# Shaping a nanobody against the Veg protein

The target is the Veg protein of Eubacteriales bacteria. Its site spans the N-terminal loop, the helix that follows, and a stretch near the C-terminus.

Target sequence: MRKIVHGYQSAKLAISELKGLPMTFRINRGRNRFQYFSGVVEDIYPNIFTIRTDDEIQPVLSFSYNDLLTKNVQVQRPK

Starting nanobody: EVQLVESGGGLVQTGGSLRLSCTASGSGANLDFMGWYRQVPGTQYELVAGIGKVGSTIYEDSVKGRFTISRDNAKNTLYLQMNSLKPEDTGMYYCAGQTVENLPPSWGQGTQVTVSS

Structure prediction before any mutation:
Amino acid sequence: MRKIVHGYQSAKLAISELKGLPMTFRINRGRNRFQYFSGVVEDIYPNIFTIRTDDEIQPVLSFSYNDLLTKNVQVQRPK
Amino acid sequence: EVQLVESGGGLVQTGGSLRLSCTASGSGANLDFMGWYRQVPGTQYELVAGIGKVGSTIYEDSVKGRFTISRDNAKNTLYLQMNSLKPEDTGMYYCAGQTVENLPPSWGQGTQVTVSS
């Protein structure tokens, strides 16, 4: 695969279109441990986006767009 | 796996117009992001314009107001209308697309755009 800087911009545009839509997300907690949660993309900032969850302790999670590119956070869509 | 096939490139005079098309086919052709990238001689690839599934767009500053990206989701086809073309727009134009679940992009083979003085 050729190295192109564009992946950041395309990830930002793609995730921004999910704003307001309920989705399932998978996050990498390290050591190949994955956690799934339900949430809604809420805010889109230049370098990060936020997801609102139902978790009382962490109701809002923040991720960079690079977290999508590296699959530290991954969107799961219904089939 | 997605296959992307570009068309519409060619030779045009400064000030002219071209319309590029790119058709996606195969499994996974329902792409969340599609875009046009170009490589001009001696430079790296740059995103010229991109469009999301519901119509959100981004444009590189040098093409804003001259180029229009659009897509027809029913036909899995991406378009780039290029107006007021300049010699600086000369380059190989590539269609690329991806999903939010799998972000490494799929690429077409490219179509040459040449703008003469």

All structures and binding effects described here are predicted, not measured. Numbering runs sequentially along each chain, and all edits are in the binder. Each mutant is built from and compared with the reference, the best design so far. The first reference is the starting nanobody, which has no reliable pose, so its contacts are unknown.

## The three CDR loops

Is Leu103→Val, in CDR3, a gain-of-affinity substitution?

Result: No, predicted affinity is about unchanged. The smaller, branched side chain leaves the pose unsettled.

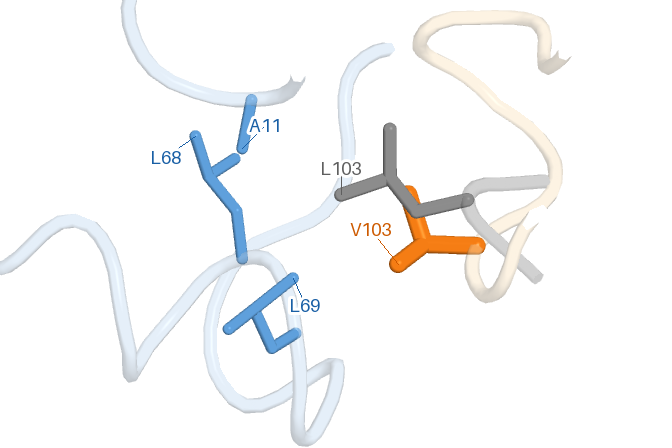
Leu103→Val near target Ala11, Leu68 and Leu69, with the old side chain gray, the new one orange and target residues blue. In every panel, a dashed line is a polar contact in that particular model; some don't hold up in repeat predictions, and the text doesn't count them.

How would you describe the impact of Lys53→Ile + Leu103→Pro, in CDR2 and CDR3, on binding?

Result: Negligible, by prediction. Removing a charge and stiffening CDR3 together yield no dependable pose.

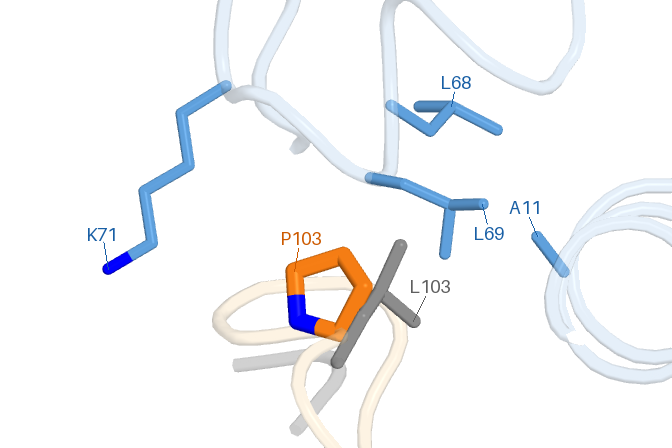
Leu103→Pro beside target Ala11, Leu68, Leu69 and Lys71.

Is the nanobody a worse binder than the reference after Gly52→Leu in CDR2?

Result: Yes, it is predicted to bind worse. The loop may need glycine's small size or flexibility, but no contacts confirm this.

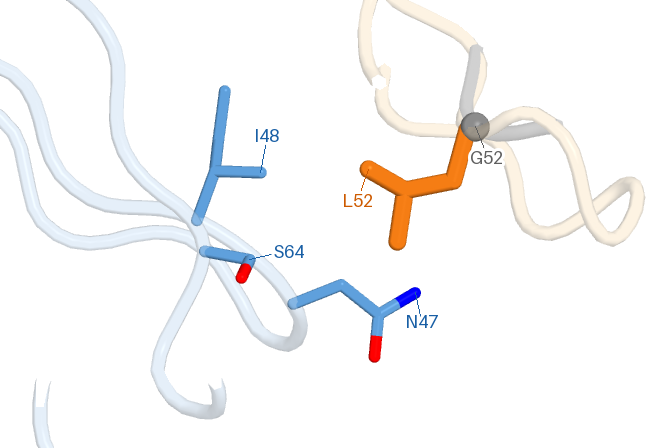
Gly52→Leu with target Asn47, Ile48 and Ser64, the old binder laid onto the new pose.

Would Phe33→Leu + Gly50→Arg, in CDR1 and CDR2, be considered affinity-maturing?

Result: No, the pair erodes predicted affinity. The pose remains uncertain, and the lost ring cannot be separated from the added bulk and charge.

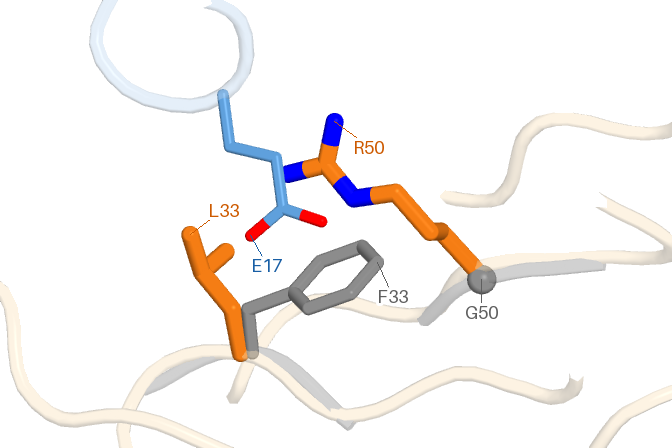
Phe33→Leu + Gly50→Arg with target Glu17, the old binder laid onto the new pose.

Which direction does binding move with Phe33→Ile + Glu101→Tyr, in CDR1 and CDR3?

Result: Nowhere; predicted binding stays about flat. Ile33 rests against target Leu13 and Ala14, and Tyr101 against target Met23 and Val75 through Pro78. These plausible contacts bring no net gain, and neither edit is kept.

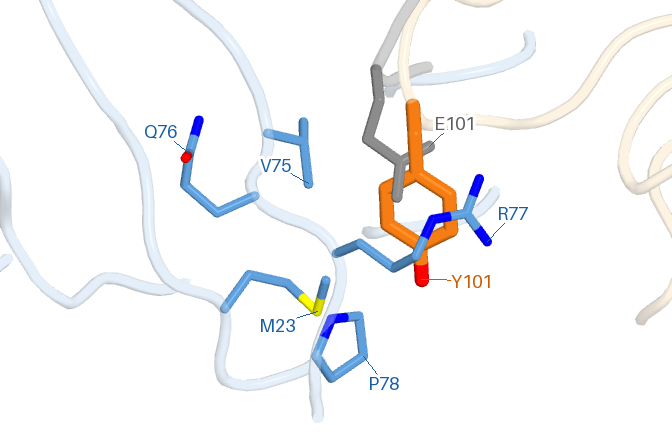
Glu101→Tyr with target Met23, Val75, Gln76, Arg77 and Pro78.

Is Gly55→Arg, in CDR2, affinity-enhancing, affinity-reducing or affinity-neutral?

Result: Affinity-reducing, as modelled. No trustworthy pose emerges; the loop may favor a backbone shape that glycine adopts more easily.

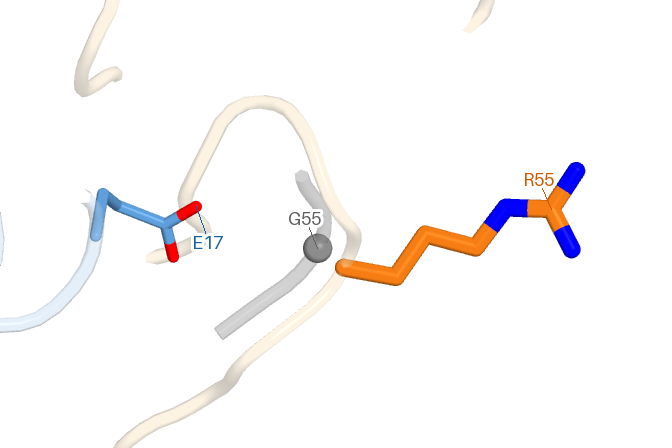
Gly55→Arg near target Glu17.

Is Glu101→Asp, in CDR3, a gain-of-affinity substitution?

Result: No, it reduces predicted affinity. The charge survives on a shorter side chain, so reach may matter, though the pose is too uncertain to tell.

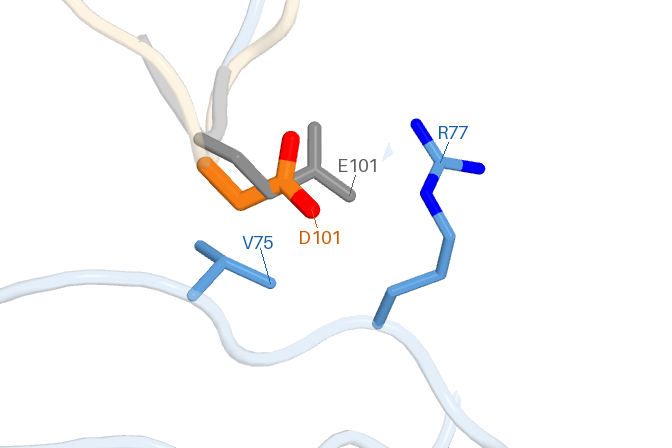
Glu101→Asp near target Val75 and Arg77.

How would you describe the impact of Leu103→Phe, in CDR3, on binding?

Result: Positive, by prediction, and this mutant becomes the reference. Phe103 settles against target Ala11, Leu68 and Leu69. Its broad ring probably fills this hydrophobic patch better than leucine, valine or proline.

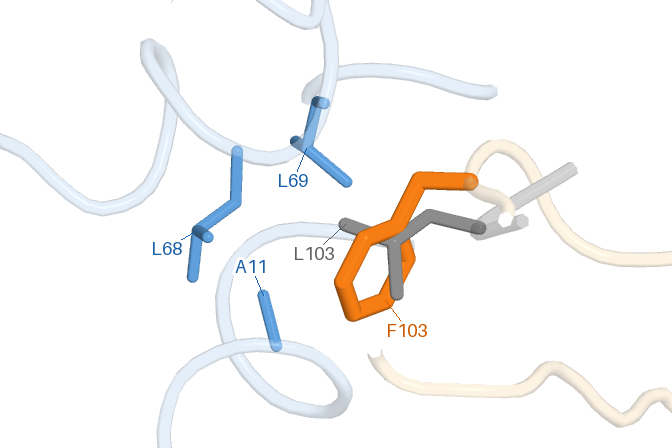
Leu103→Phe with target Ala11, Leu68 and Leu69.

## The loop edges and target Glu17

Binder Asn30, in CDR1, has no consistent target contact. Is the nanobody a worse binder than the reference after Asn30→Arg?

Result: Yes, it is expected to bind worse. The pose becomes uncertain, which the contacts do not explain.

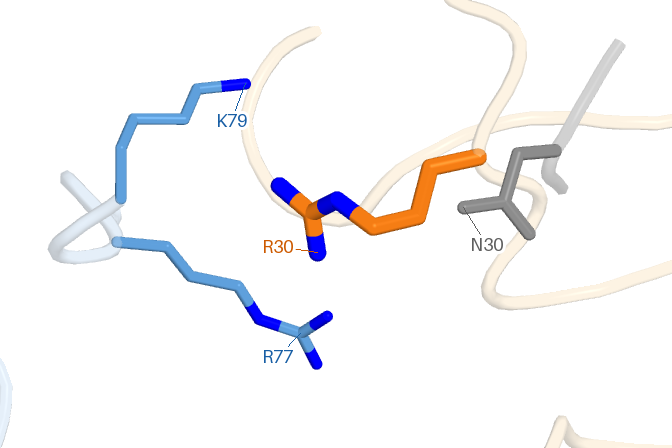
Asn30→Arg near target Arg77 and Lys79.

Binder Val54, in CDR2, lies against target Glu17 and forms a backbone hydrogen bond with it. Would Val54→Ala be considered affinity-maturing?

Result: No, computed affinity stays about flat, and valine remains. Alanine keeps both contacts, suggesting that the backbone matters more here than side-chain size.

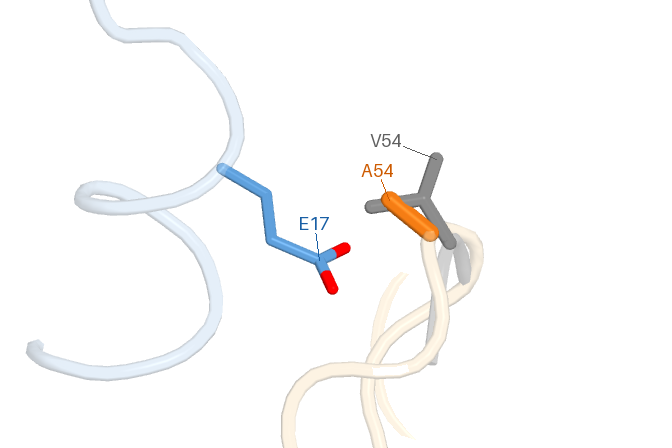
Val54→Ala beside target Glu17.

Binder Pro104, in CDR3, only grazes target Leu69, while Asn30 has no regular partner. Which direction does binding move with Asn30→Arg + Pro104→Thr?

Result: Upward in the prediction, and both edits enter the reference. Neither new residue holds a steady contact, but binder Lys53 no longer sits close to the like-charged target Arg77. Since Arg30 alone fares worse, Thr104 probably drives the gain, perhaps by letting CDR3 relax.

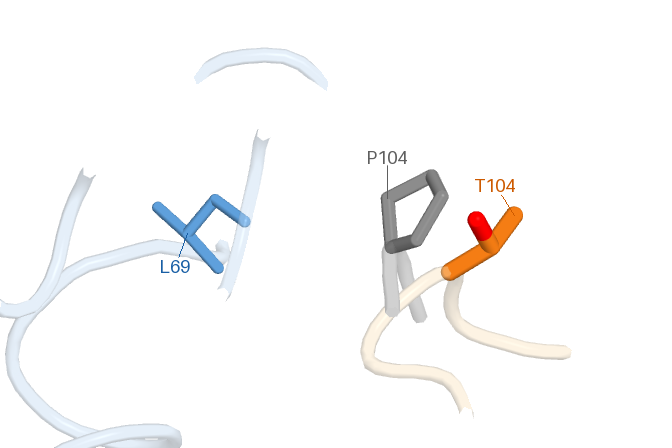
Pro104→Thr near target Leu69.

## The loops facing target Arg77 and the first helix

Binder Asp32, in CDR1, forms a salt bridge with target Arg77. Is Asp32→Tyr affinity-enhancing, affinity-reducing or affinity-neutral?

Result: Strongly affinity-reducing, as modelled, with no reliable pose left. Tyrosine cannot replace the charge pairing, and its bulk may crowd the site.

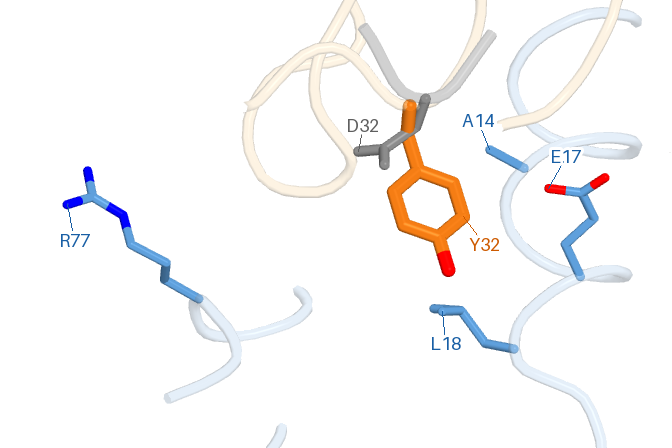
Asp32→Tyr with target Ala14, Glu17, Leu18 and Arg77.

Binder Ser56, in CDR2, touches target Leu13 and Glu17, hydrogen-bonding to the latter through backbone and side chain. Binder Phe103 contacts target Ala11, Ala14, Leu68 and Leu69. Is Ser56→Glu + Phe103→Gln a gain-of-affinity change?

Result: No, predicted affinity falls sharply and the pose becomes unreliable. Glu56 may repel target Glu17, and polar Gln103 probably suits the hydrophobic patch poorly. Either or both could be responsible.

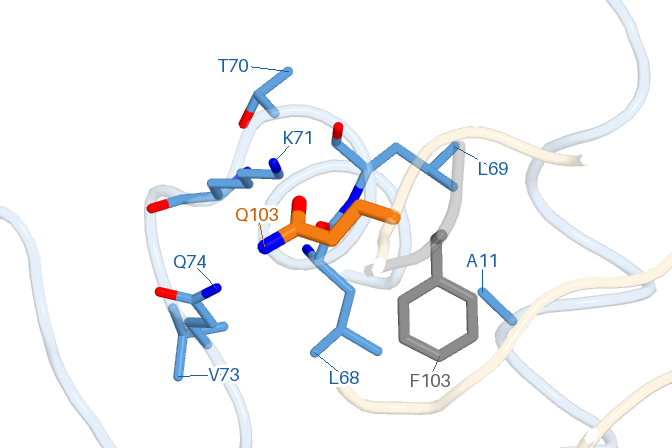
Phe103→Gln laid onto the earlier pose, with target residues including Ala11, Leu68, Leu69 and Lys71.

Binder Val54 and Ser56 both hold target Glu17, and Ser56 also meets target Leu13. How would you describe the impact of Val54→Tyr + Ser56→Trp on binding?

Result: Strongly negative, by prediction, and the nanobody can no longer be placed with confidence. The serine hydroxyl is gone, and two large rings may keep the loop's backbone from reaching Glu17. Their separate effects are unknown.

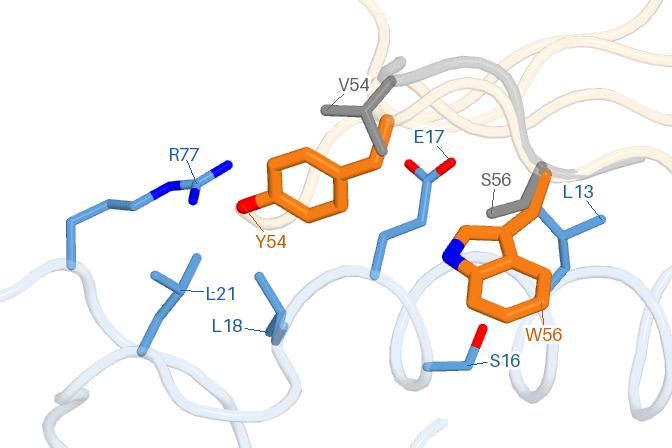
Val54→Tyr + Ser56→Trp laid onto the earlier pose, with target residues including Leu13, Glu17, Leu18 and Leu21.

Binder Lys53, in CDR2, makes a backbone hydrogen bond to target Glu17, and Gln98, in CDR3, hydrogen-bonds to target Ser10. Is the nanobody a worse binder than the reference after Lys53→Leu + Gln98→Leu?

Result: No, it is predicted to bind better, and both edits are kept. Leu53 preserves the backbone bond, while Leu98 merely brushes Ser10. Less polar side chains may be cheaper to shield from water, but neither edit can be credited alone.

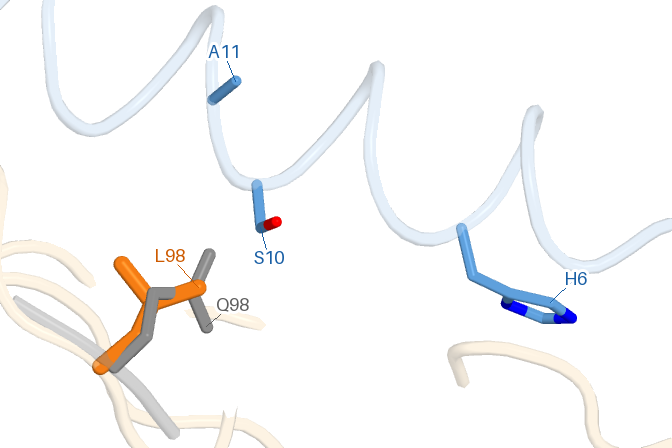
Gln98→Leu with target His6, Ser10 and Ala11.

## The base of CDR3

Binder Pro105 makes no lasting contact with the target. Would Pro105→Leu be considered affinity-maturing?

Result: Yes, it matures predicted affinity and joins the reference. Leu105 lightly touches target Val5 and Ser10. In the framework, Tyr37 shifts from target His6 to Val5, Gln44 meets target His6, and Tyr45 meets target Lys3. Meanwhile, binder Val100 leaves target Val75, and binder Glu101 loses a backbone hydrogen bond to target Gln74. Replacing proline may let the framework seat better against the target's N-terminal loop.

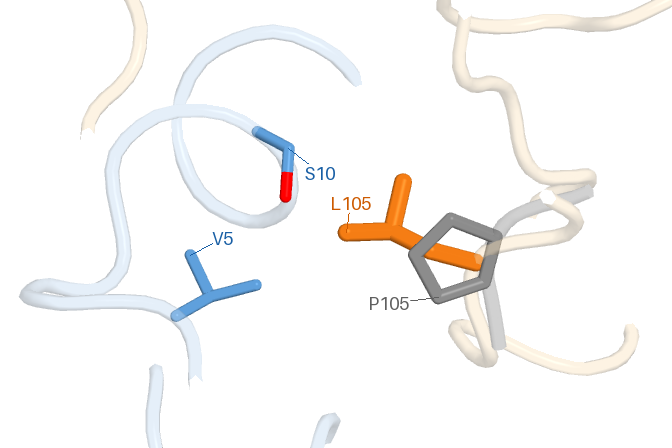
Pro105→Leu near target Val5 and Ser10.

## The whole interface

The best design carries Asn30→Arg + Lys53→Leu + Gln98→Leu + Leu103→Phe + Pro104→Thr + Pro105→Leu. It is predicted to bind far better than the start, with a confidently modelled interface.

Final sequence: EVQLVESGGGLVQTGGSLRLSCTASGSGARLDFMGWYRQVPGTQYELVAGIGLVGSTIYEDSVKGRFTISRDNAKNTLYLQMNSLKPEDTGMYYCAGLTVENFTLSWGQGTQVTVSS

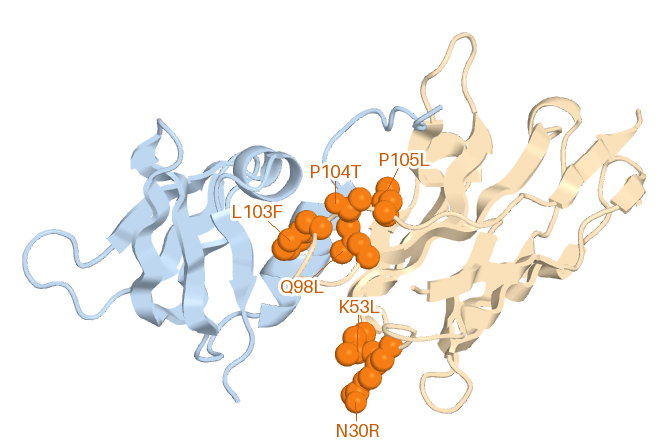
The final complex, with the target pale blue, the binder pale orange and side chains that differ from the start as orange spheres.

What does this target want from a binder?

The predictions favor an aromatic ring at binder position 103, against target Ala11, Ala14, Ile15 and Leu68. Hydrophobic binder residues Phe33, Ile58 and Val100 cover more of the first helix, and the leucine pair at 53 and 98 is preferred to the original polar pair.

They also favor partners for the target's charges. Acidic Asp32 and Glu101 form salt bridges with target Arg77, the backbone of binder residues 53 to 56 and the small Ser56 hydroxyl cradle target Glu17, and polar Asn102 and Thr104 hydrogen-bond to target Lys71. Framework residues Tyr37, Gln44, Tyr45, Tyr94 and Trp107 hold the target's N-terminal loop, though no mutant tests them.

The predictions discourage replacing binder Gly52 or Gly55 with large residues, trading Asp32 for a neutral ring, shortening Glu101, or keeping proline at 104 and 105. On the evidence of paired edits only, they also disfavor bulky rings at 54 and 56, and an acid at 56 together with a polar residue at 103.